Reshaping a nanobody against a bacterial metal-sulfur cluster assembly factor

Target sequence: MLSKDELLELIRPVIDPEVGFSIVDMGLIYEAAHNEDGTVNVTMTLTTPMCPLGPQIADEVVATLEKHPDISQATLQWSFSPSWNPATMASDEVKWAMGIFS

Starting nanobody sequence: QVQLQQSGGGLVQAGGSLRLSCAASGRTSDILRMGWFRQAPGKEREFVGGIEIEDGEITYADSVRGRFTISRDDAKATVYLQMNSLKPEDTAVYYCATRLKGVTGVPSPGLNIWGQGTQVTVSS

Modelled complex:
């Protein structure tokens, strides 16, 4: 079974097309778990709940995970609670780009 | 078209001091902010401190506040990191970083420019 960190590395190539950073580095993946039956469950959010690119990003996450030989199926659930907060959720590199250090 | 050249670093005993420098060249008028990150083995790269070029506002990570000081020489497009009261926990590769002003059509990560890195080792 892959760890959460290993799953995040598989997802890291998926980019938010409006911002241009990895959705992992932006802190958009709230949970990722690999089950004994080979399935993966992902819980993620968006920069805003009304982002029209959500379905496209979700499809890319699922497709990327399902390329892995130990992943039989991936499912993705949305969560907007808590709201995305880059100051606490994003990597320091993303915060550097956004100018949110204080 | 901004290049960063770092200097300084090395080995020092705990409680000691080091000064790092970062010289920017090329289109330095495009620089929005300059600063420092560090990466210890097995850890993610983390922010140390930075300066906004327009207003000179300086920000430090909590772990270095009061011990590290950022300064700049505008004539040379150079930023310095004075590191005092060094601890073994400060051991890392230190990277100079710049953020360039936004340009339509340039992805946001491409506007972060990094120096080559310099090793700082603090012995106990």
């Amino acid at each position: 079974m892959l760890s959460k960190d290993e799953l995040l590395e598989l997802i890291r190539p998926v980019i938010d097309p409006e911002v241009g950073f990895s959705i992992v580095d932006m802190g958009l993946i709230y949970e990722a778990a690999h089950n004994e039956d080979g399935t993966v469950n992902v819980t993620m959010t968006l920069t805003t709940p009304m982002c029209p690119l959500g379905p496209q990003i979700a499809d890319e996450v699922v497709a990327t995970l399902e390329k892995h030989p130990d992943i039989s199926q991936a499912t993705l659930q949305w969560s907007f609670s808590p709201s995305w907060n880059p100051a606490t959720m994003a990597s320091d590199e993303v915060k550097w780009a956004m100018g949110i250090f204080s | 078209q901004v290049q960063l050249q770092q200097s300084g670093g090395g080995l020092v005993q705990a409680g000691g001091s080091l000064r790092l420098s970062c010289a920017a060249s090329g289109r330095t008028s495009d620089i929005l902010r300059m600063g420092w990150f560090r990466q210890a083995p097995g850890k993610e790269r983390e922010f140390v401190g930075g300066i906004e070029i327009e207003d000179g506002e300086i920000t430090y990570a909590d772990s270095v506040r009061g011990r590290f000081t950022i300064s700049r020489d505008d004539a040379k497009a150079t930023v310095y990191l004075q590191m005092n009261s060094l601890k073994p926990e400060d051991t890392a590769v230190y990277y100079c970083a710049t953020r360039l002003k936004g340009v339509t059509g340039v992805p946001s990560p491409g506007l972060n420019i990094w120096g080559q890195g310099t090793q700082v080792t603090v012995s106990s």

The site on this assembly factor comprised a helical patch (Asp92, Glu93, Trp96, Ala97 and Met98) and loop residues (Pro17 to Phe21, Gly99 and Phe101). The starting nanobody met it with all three CDR loops and part of its framework. Numbering is sequential along each chain, without an antibody scheme. Every structure and outcome here was computed, and none was measured in a laboratory. A script chose the mutations, and each candidate was compared with the baseline, the best design so far.

The first candidate had leucine in place of both Arg99 and Ser108 in CDR3. The arginine had rested against target Trp96 and Ala97, and the serine against target Phe21. Predicted binding was weaker. Leu99 held only target Ala97 and Leu108 found no steady partner, so the added hydrophobic surface apparently went largely unused.

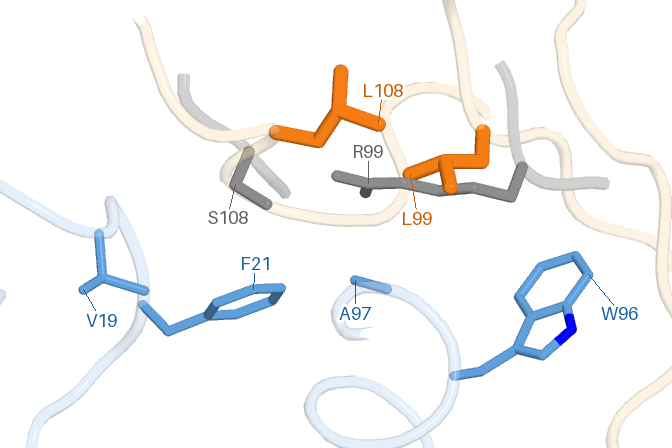
Leucines at 99 and 108 near target Val19, Phe21, Trp96 and Ala97, with old side chains gray, new ones orange and target residues blue. These views use one predicted model apiece and draw its polar contacts as dashes; the discussion ignores those that don't recur across predictions.

The second put serine in place of Gly56, leucine in place of Arg99 and glycine in place of Pro109. Gly56 had no steady contact, while the proline lay against target Gly20 and Phe21. Predicted affinity decreased. Leu99 kept both of the arginine's partners, but neither Ser56 nor Gly109 engaged the target, leaving the proline's packing unreplaced.

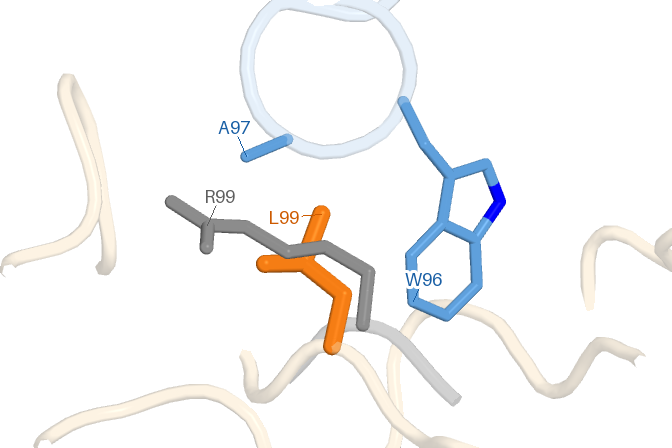
Leucine in place of Arg99, beside target Trp96 and Ala97.

Glycine in place of Pro109 was next combined with arginine in place of Met34 and valine in place of Asn112. Met34 had grazed target Trp96, and Asn112 had brushed target Phe21, Glu93, Trp96 and Ala97. This candidate was expected to be a stronger binder and became the baseline. Gly109 now formed a backbone-to-backbone hydrogen bond with target Val19, and the binder's Pro107 packed there too. Glycine is flexible and has the amide hydrogen that proline lacks, which may have helped, although it had made no such bond with its previous companions.

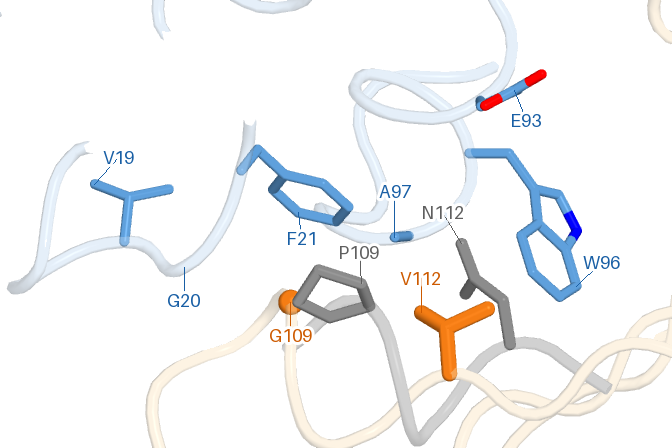
Glycine in place of Pro109 and valine in place of Asn112, with target Val19, Phe21 and Trp96.

Another candidate carried tyrosine in place of Arg33 and threonine in place of both Ser108 and Val112. Arg33, in CDR1, had packed against target Trp96 and hydrogen-bonded to the backbone there and at Ala97. Ser108 had a backbone bond to target Val19, and Val112 made only light contact. The result was inferior by the score. Tyr33 bonded to the backbone of target Trp96 and Gly99, and Thr108 added packing, but the binder's Arg99 and Pro107 lost some. The contacts gave no clear explanation.

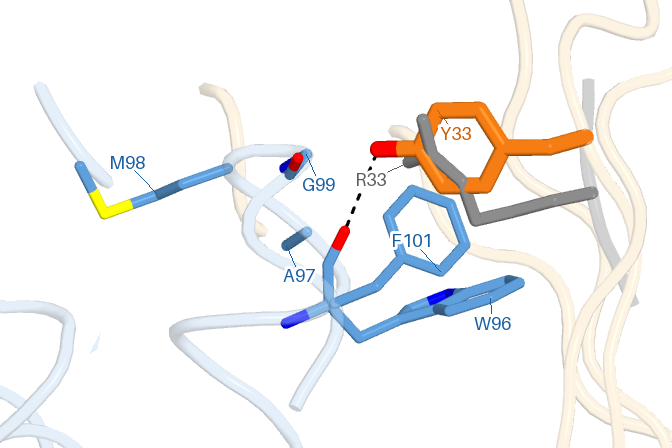
Tyrosine in place of Arg33, with target Trp96, Gly99 and Phe101.

Isoleucine was then tried in place of Val103, which had no steady contact, with leucine in place of Ser108, the backbone partner of target Val19. Predicted affinity increased, and both mutations were carried forward. Ile103 stayed clear of the target, while Leu108 kept the bond and nestled among target Val19, Phe21, Ala97 and Met98. Filling this hydrophobic patch was the likely benefit. The same leucine had found no partner in the first candidate, suggesting that the intervening mutations had positioned the loop for it.

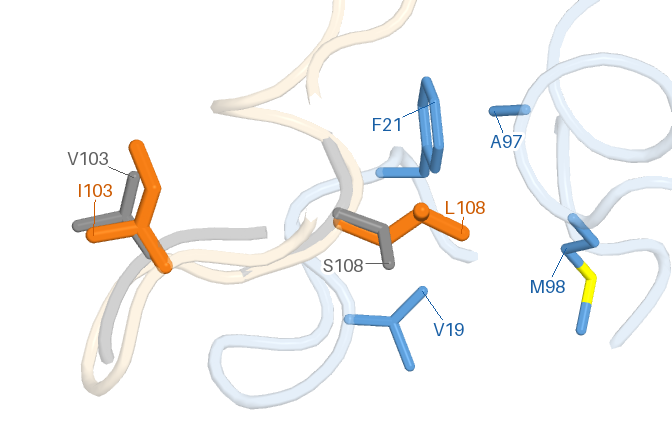
Leucine in place of Ser108 and isoleucine in place of Val103, with target Val19, Phe21, Ala97 and Met98.

The next candidate had aspartate in place of Gly35, leucine in place of Glu52 and asparagine in place of Thr98. Gly35 and Thr98 had lain at the edge of target Trp96, and Glu52 against target Phe101. Predicted binding was much weaker, and the complex could not be modelled reliably. A charged group beside the tryptophan ring was one plausible cause.

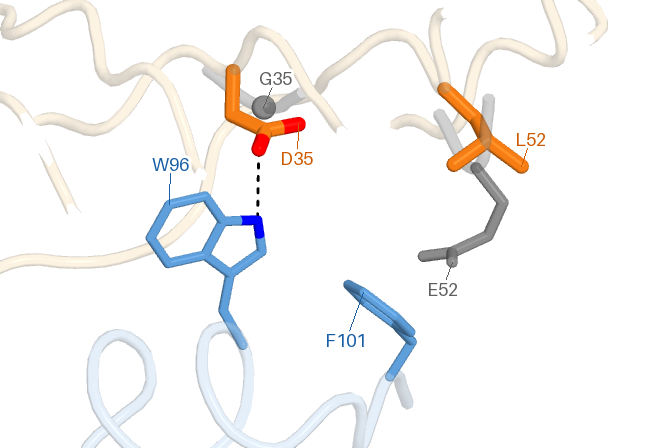
Aspartate in place of Gly35 and leucine in place of Glu52, with target Trp96 and Phe101.

Glutamate in place of Gly35, beside target Trp96, was paired with alanine in place of Gly109, which bonded to target Val19. Predicted affinity fell sharply, and no dependable binding arrangement emerged. Either glycine might have occupied a spot unsuited to a side chain.

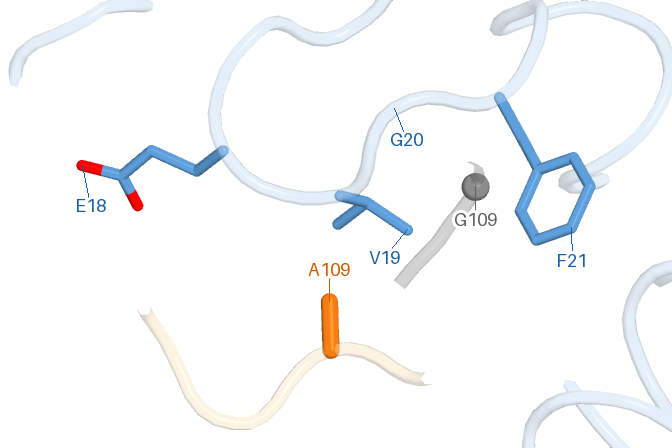
Alanine in place of Gly109, overlaid on the baseline's pose near target Glu18 to Phe21.

A further candidate put glutamate in place of Arg33, isoleucine in place of Arg34 and methionine in place of the binder's Ala97. All three had touched target Trp96, Arg34 only faintly, and Arg33 also reached target Ala97 and Phe101. It was expected to be a far weaker binder. Glu33 still met the tryptophan but lost the hydrogen bonds, as suits a carboxylate that cannot donate to backbone carbonyls. Met97 may also have displaced the binder's Arg99, which lost its packing on the ring.

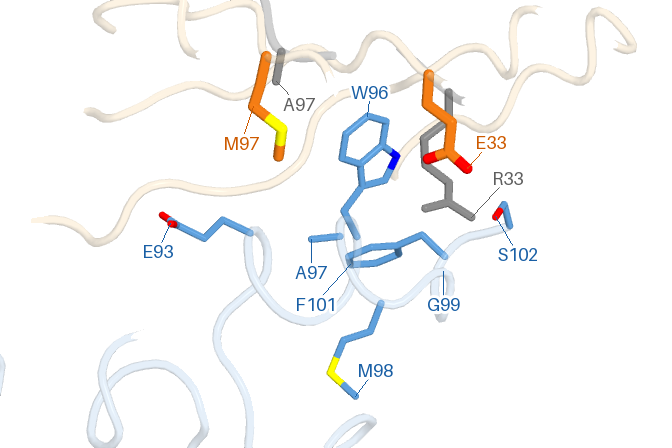
Glutamate in place of Arg33 and methionine in place of binder Ala97, with target Trp96, Ala97 and Phe101.

Serine in place of Gly35 and valine in place of the binder's Ala97 enlarged two neighbours of target Trp96. The candidate was greatly inferior by the score, and its placement was uncertain. That such modest additions coincided with so large a loss suggested a tight fit around the ring.

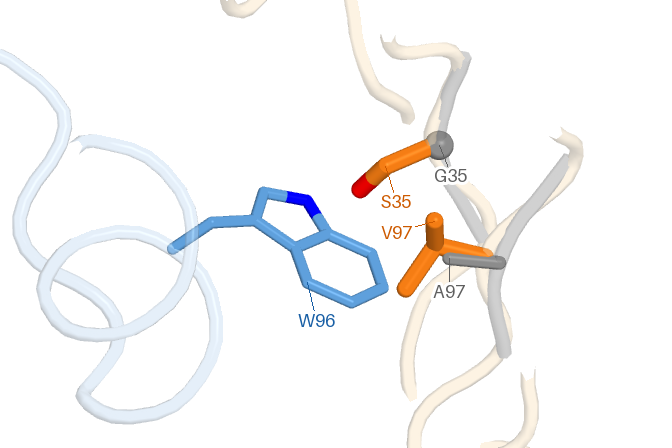
Serine in place of Gly35 and valine in place of binder Ala97, overlaid on the baseline's pose at target Trp96.

Leucine in place of Arg99 returned, alongside leucine in place of Ile58 and arginine in place of Gly110. Only Arg99 had held the target steadily, packing against Trp96 and bonding to the backbone of Ala97. Predicted binding was stronger, and this became the baseline. Leu99 covered both target residues, Leu58 stayed out of contact and Arg110 skimmed target Gly20. The binder's Val112 now packed against target Trp96, and framework Trp114 hydrogen-bonded to target Glu93. A more hydrophobic enclosure for the tryptophan may have helped, but Leu99 had appeared in two inferior candidates, so any benefit depended on context.

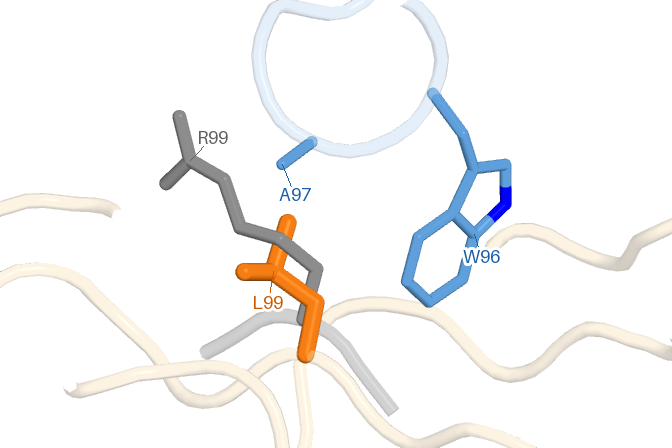
Leucine in place of Arg99, with target Trp96 and Ala97.

The following candidate had alanine in place of Arg34, glutamine in place of Pro107 and aspartate in place of Leu108. Arg34 had grazed target Trp96, Pro107 had leaned on target Val19, and Leu108 had filled the hydrophobic patch. Predicted affinity decreased greatly. Neither Gln107 nor Asp108 made steady contact, and Gly109 lost its bond to target Val19. The polar replacements probably drew the loop away from this nonpolar surface.

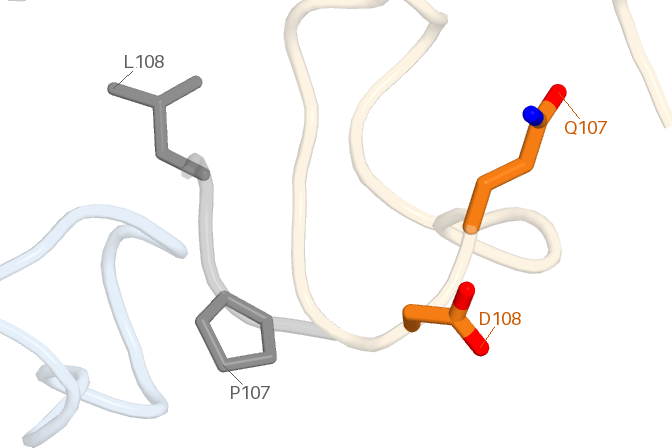
Aspartate in place of Leu108 and glutamine in place of Pro107, with the baseline overlaid on the new pose and no target residue near enough to draw.

Isoleucine in place of the binder's Ala97, against target Trp96, came with leucine in place of Arg110, near target Gly20. Much weaker binding was predicted. Ile97 still touched the ring and Leu110 gained target Phe21, but framework Phe47 lost target Asp92 and framework Phe37 lost target Glu93. The bulkier residue at 97 may have pushed the helix off the framework.

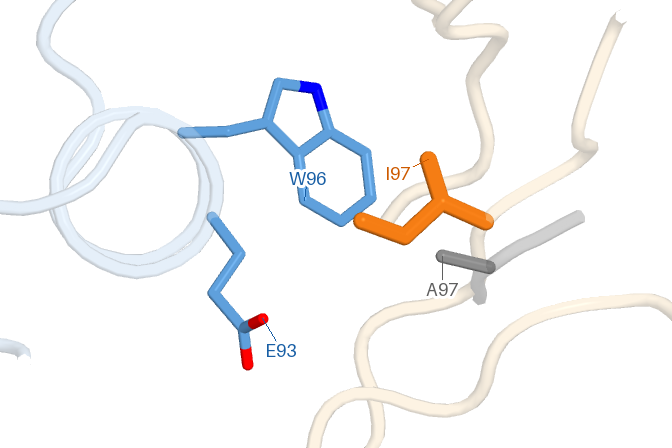
Isoleucine in place of binder Ala97, with target Glu93 and Trp96.

Next came glycine in place of Arg34, tyrosine in place of Gly35 and asparagine in place of Leu108, altering two light contacts with target Trp96 and the occupant of the hydrophobic patch. This candidate was far inferior by the score and yielded no trustworthy complex. Crowding at 35 and polarity at 108 were both possible causes.

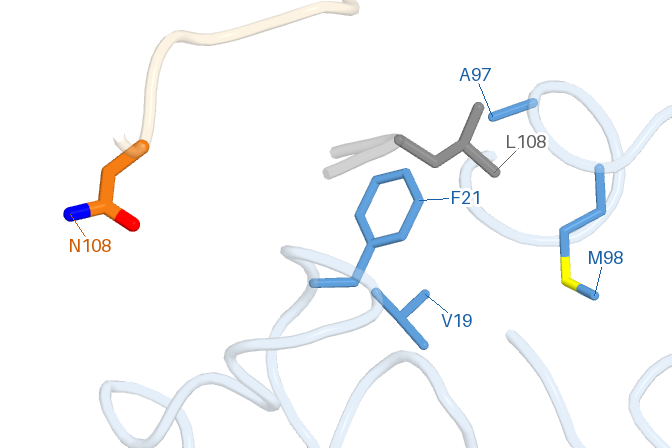
Asparagine in place of Leu108, overlaid on the baseline's pose among target Val19, Phe21, Ala97 and Met98.

Proline in place of Arg33 was joined by serine in place of Thr98. The arginine had bonded to the backbone of target Trp96 and packed against Trp96 and Phe101, whereas the threonine had only brushed Trp96. Predicted affinity dropped steeply. Ser98 kept that light touch, but Pro33 had no steady contact, making the arginine the likelier loss.

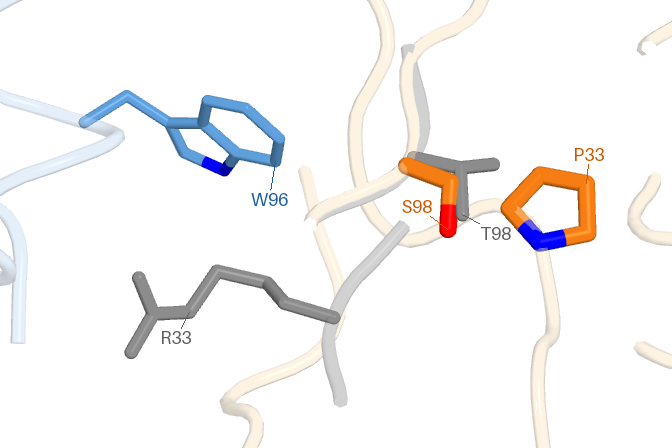
Proline in place of Arg33 and serine in place of Thr98 near target Trp96, with the baseline overlaid on the new pose.

Serine in place of Arg34 and asparagine in place of Gly35 changed two residues at the fringe of target Trp96. The candidate was expected to be a much weaker binder. Ser34 lost contact, while Asn35 packed against the tryptophan and hydrogen-bonded to it. These new contacts did not explain the decline, though the asparagine may have taken space the ring needed.

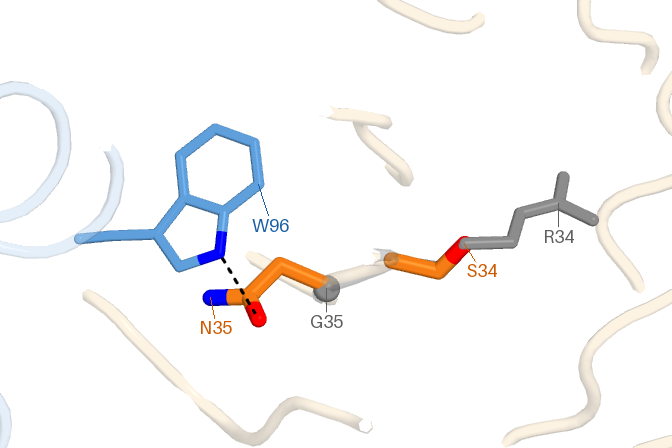
Asparagine in place of Gly35 and serine in place of Arg34, with target Trp96.

Another combination put asparagine in place of Arg33, tyrosine in place of Thr59 and leucine in place of the binder's Ala97. Arg33 had spanned target Trp96 and Phe101, Thr59 had touched Phe101, and the alanine had touched Trp96. Predicted binding was far weaker, with no reliable placement. Shortening residue 33 and enlarging residue 97 could each have contributed.

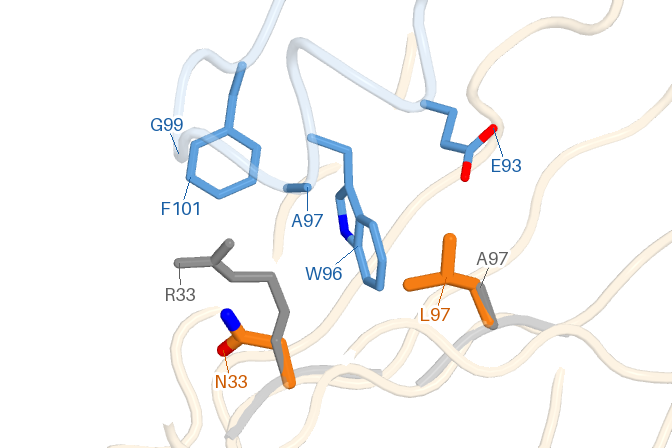
Asparagine in place of Arg33 and leucine in place of binder Ala97, overlaid on the baseline's pose near target Trp96 and Phe101.

Methionine was tried in place of both Arg33 and Gly35, with asparagine in place of Val112. All three had bordered target Trp96, and the valine also met target Phe21. Predicted affinity decreased sharply, and the binding geometry remained unresolved. Methionine could not supply arginine's side-chain hydrogen bond, and at 35 it probably crowded the ring.

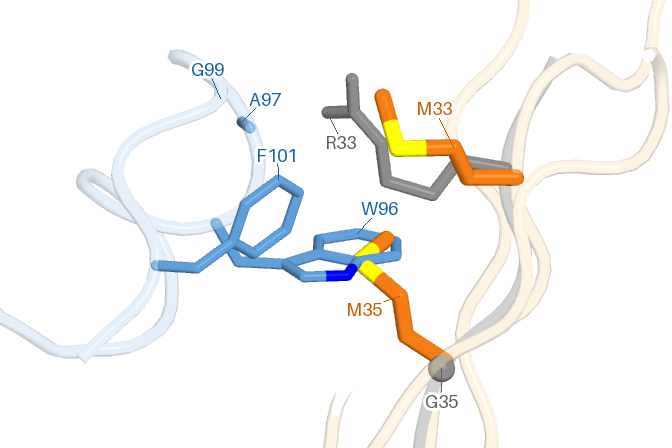
Methionines in place of Arg33 and Gly35, overlaid on the baseline's pose near target Trp96 and Phe101.

The next candidate had isoleucine in place of Thr59, serine in place of Thr98 and proline in place of Leu108. These had touched target Phe101, the edge of target Trp96 and the hydrophobic patch, respectively. It was inferior by the score. Ile59 lost its partner, and Pro108 packed only against target Val19, without the backbone bond. Proline's short reach and missing amide hydrogen offered a likely reason.

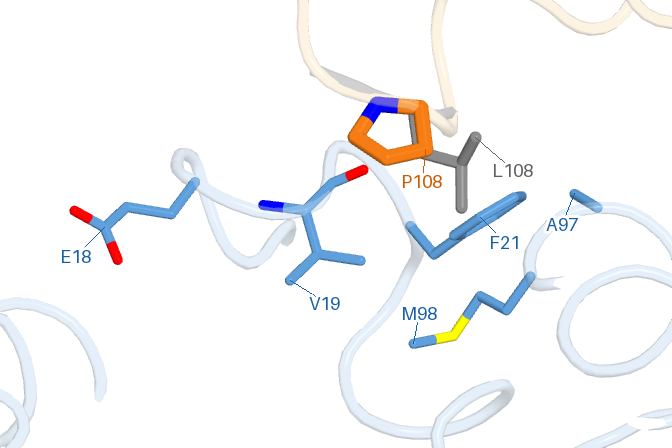
Proline in place of Leu108, with target Val19, Phe21, Ala97 and Met98.

Phenylalanine in place of Leu99, which covered target Trp96 and Ala97, came with tyrosine in place of Leu108, in the hydrophobic patch, and threonine in place of Val112, against target Phe21 and Trp96. Predicted binding was much weaker. Phe99 kept its partners and Thr112 bonded to the tryptophan, but Tyr108 lost target Phe21 and the backbone bond to Val19. The aromatic rings may have been too large for this space.

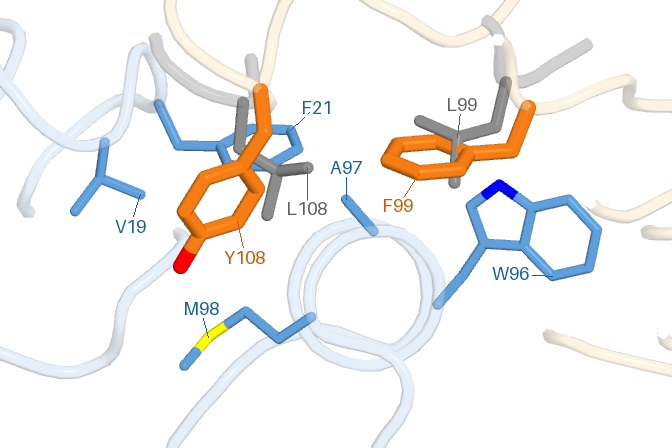
Tyrosine in place of Leu108 and phenylalanine in place of Leu99, with target Val19, Phe21, Trp96, Ala97 and Met98.

The best design was therefore the tenth candidate, carrying Arg34, Leu58, Leu99, Ile103, Leu108, Gly109, Arg110 and Val112. Its interface was modelled with confidence, and it was expected to be a far stronger binder than the starting nanobody.

Final sequence: QVQLQQSGGGLVQAGGSLRLSCAASGRTSDILRRGWFRQAPGKEREFVGGIEIEDGELTYADSVRGRFTISRDDAKATVYLQMNSLKPEDTAVYYCATLLKGITGVPLGRLVIWGQGTQVTVSS

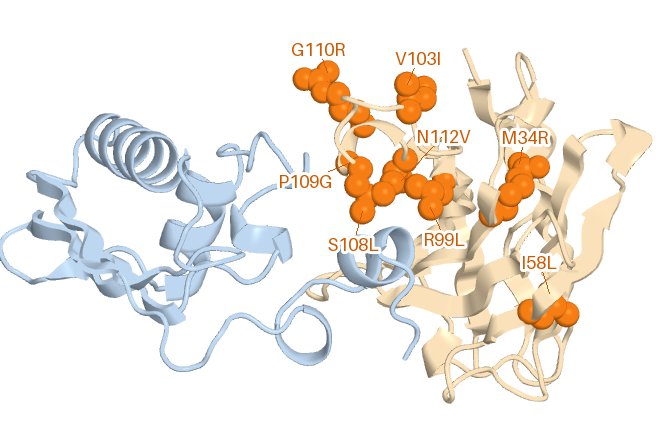
The final complex, with the target pale blue, the binder pale orange and side chains that differ from the start as orange spheres.

The predictions favored a close enclosure for target Trp96, built from the binder's Phe37, Phe47, Ala97, Leu99 and Val112, with Arg33 bonding to its backbone and joining Thr59 at target Phe101. The framework held the helix through hydrogen bonds from the Phe47 backbone to target Asp92 and from Trp114 to target Glu93. In CDR3, they favored Pro107 against target Val19, backbone bonds to that valine from positions 108 and 109, glycine at 109, and leucine at 108 to fill the patch formed by target Phe21, Ala97 and Met98.

Every candidate that replaced Arg33 or enlarged the binder's Gly35 or Ala97 had weaker predicted binding, as did those that put aspartate, asparagine, proline or tyrosine in place of Leu108. Because the mutations always came in groups, these preferences remained inferences. Together they favored small residues directly beside the tryptophan, aliphatic ones around it and in the neighbouring patch, and a loop free to pair its backbone with the target's.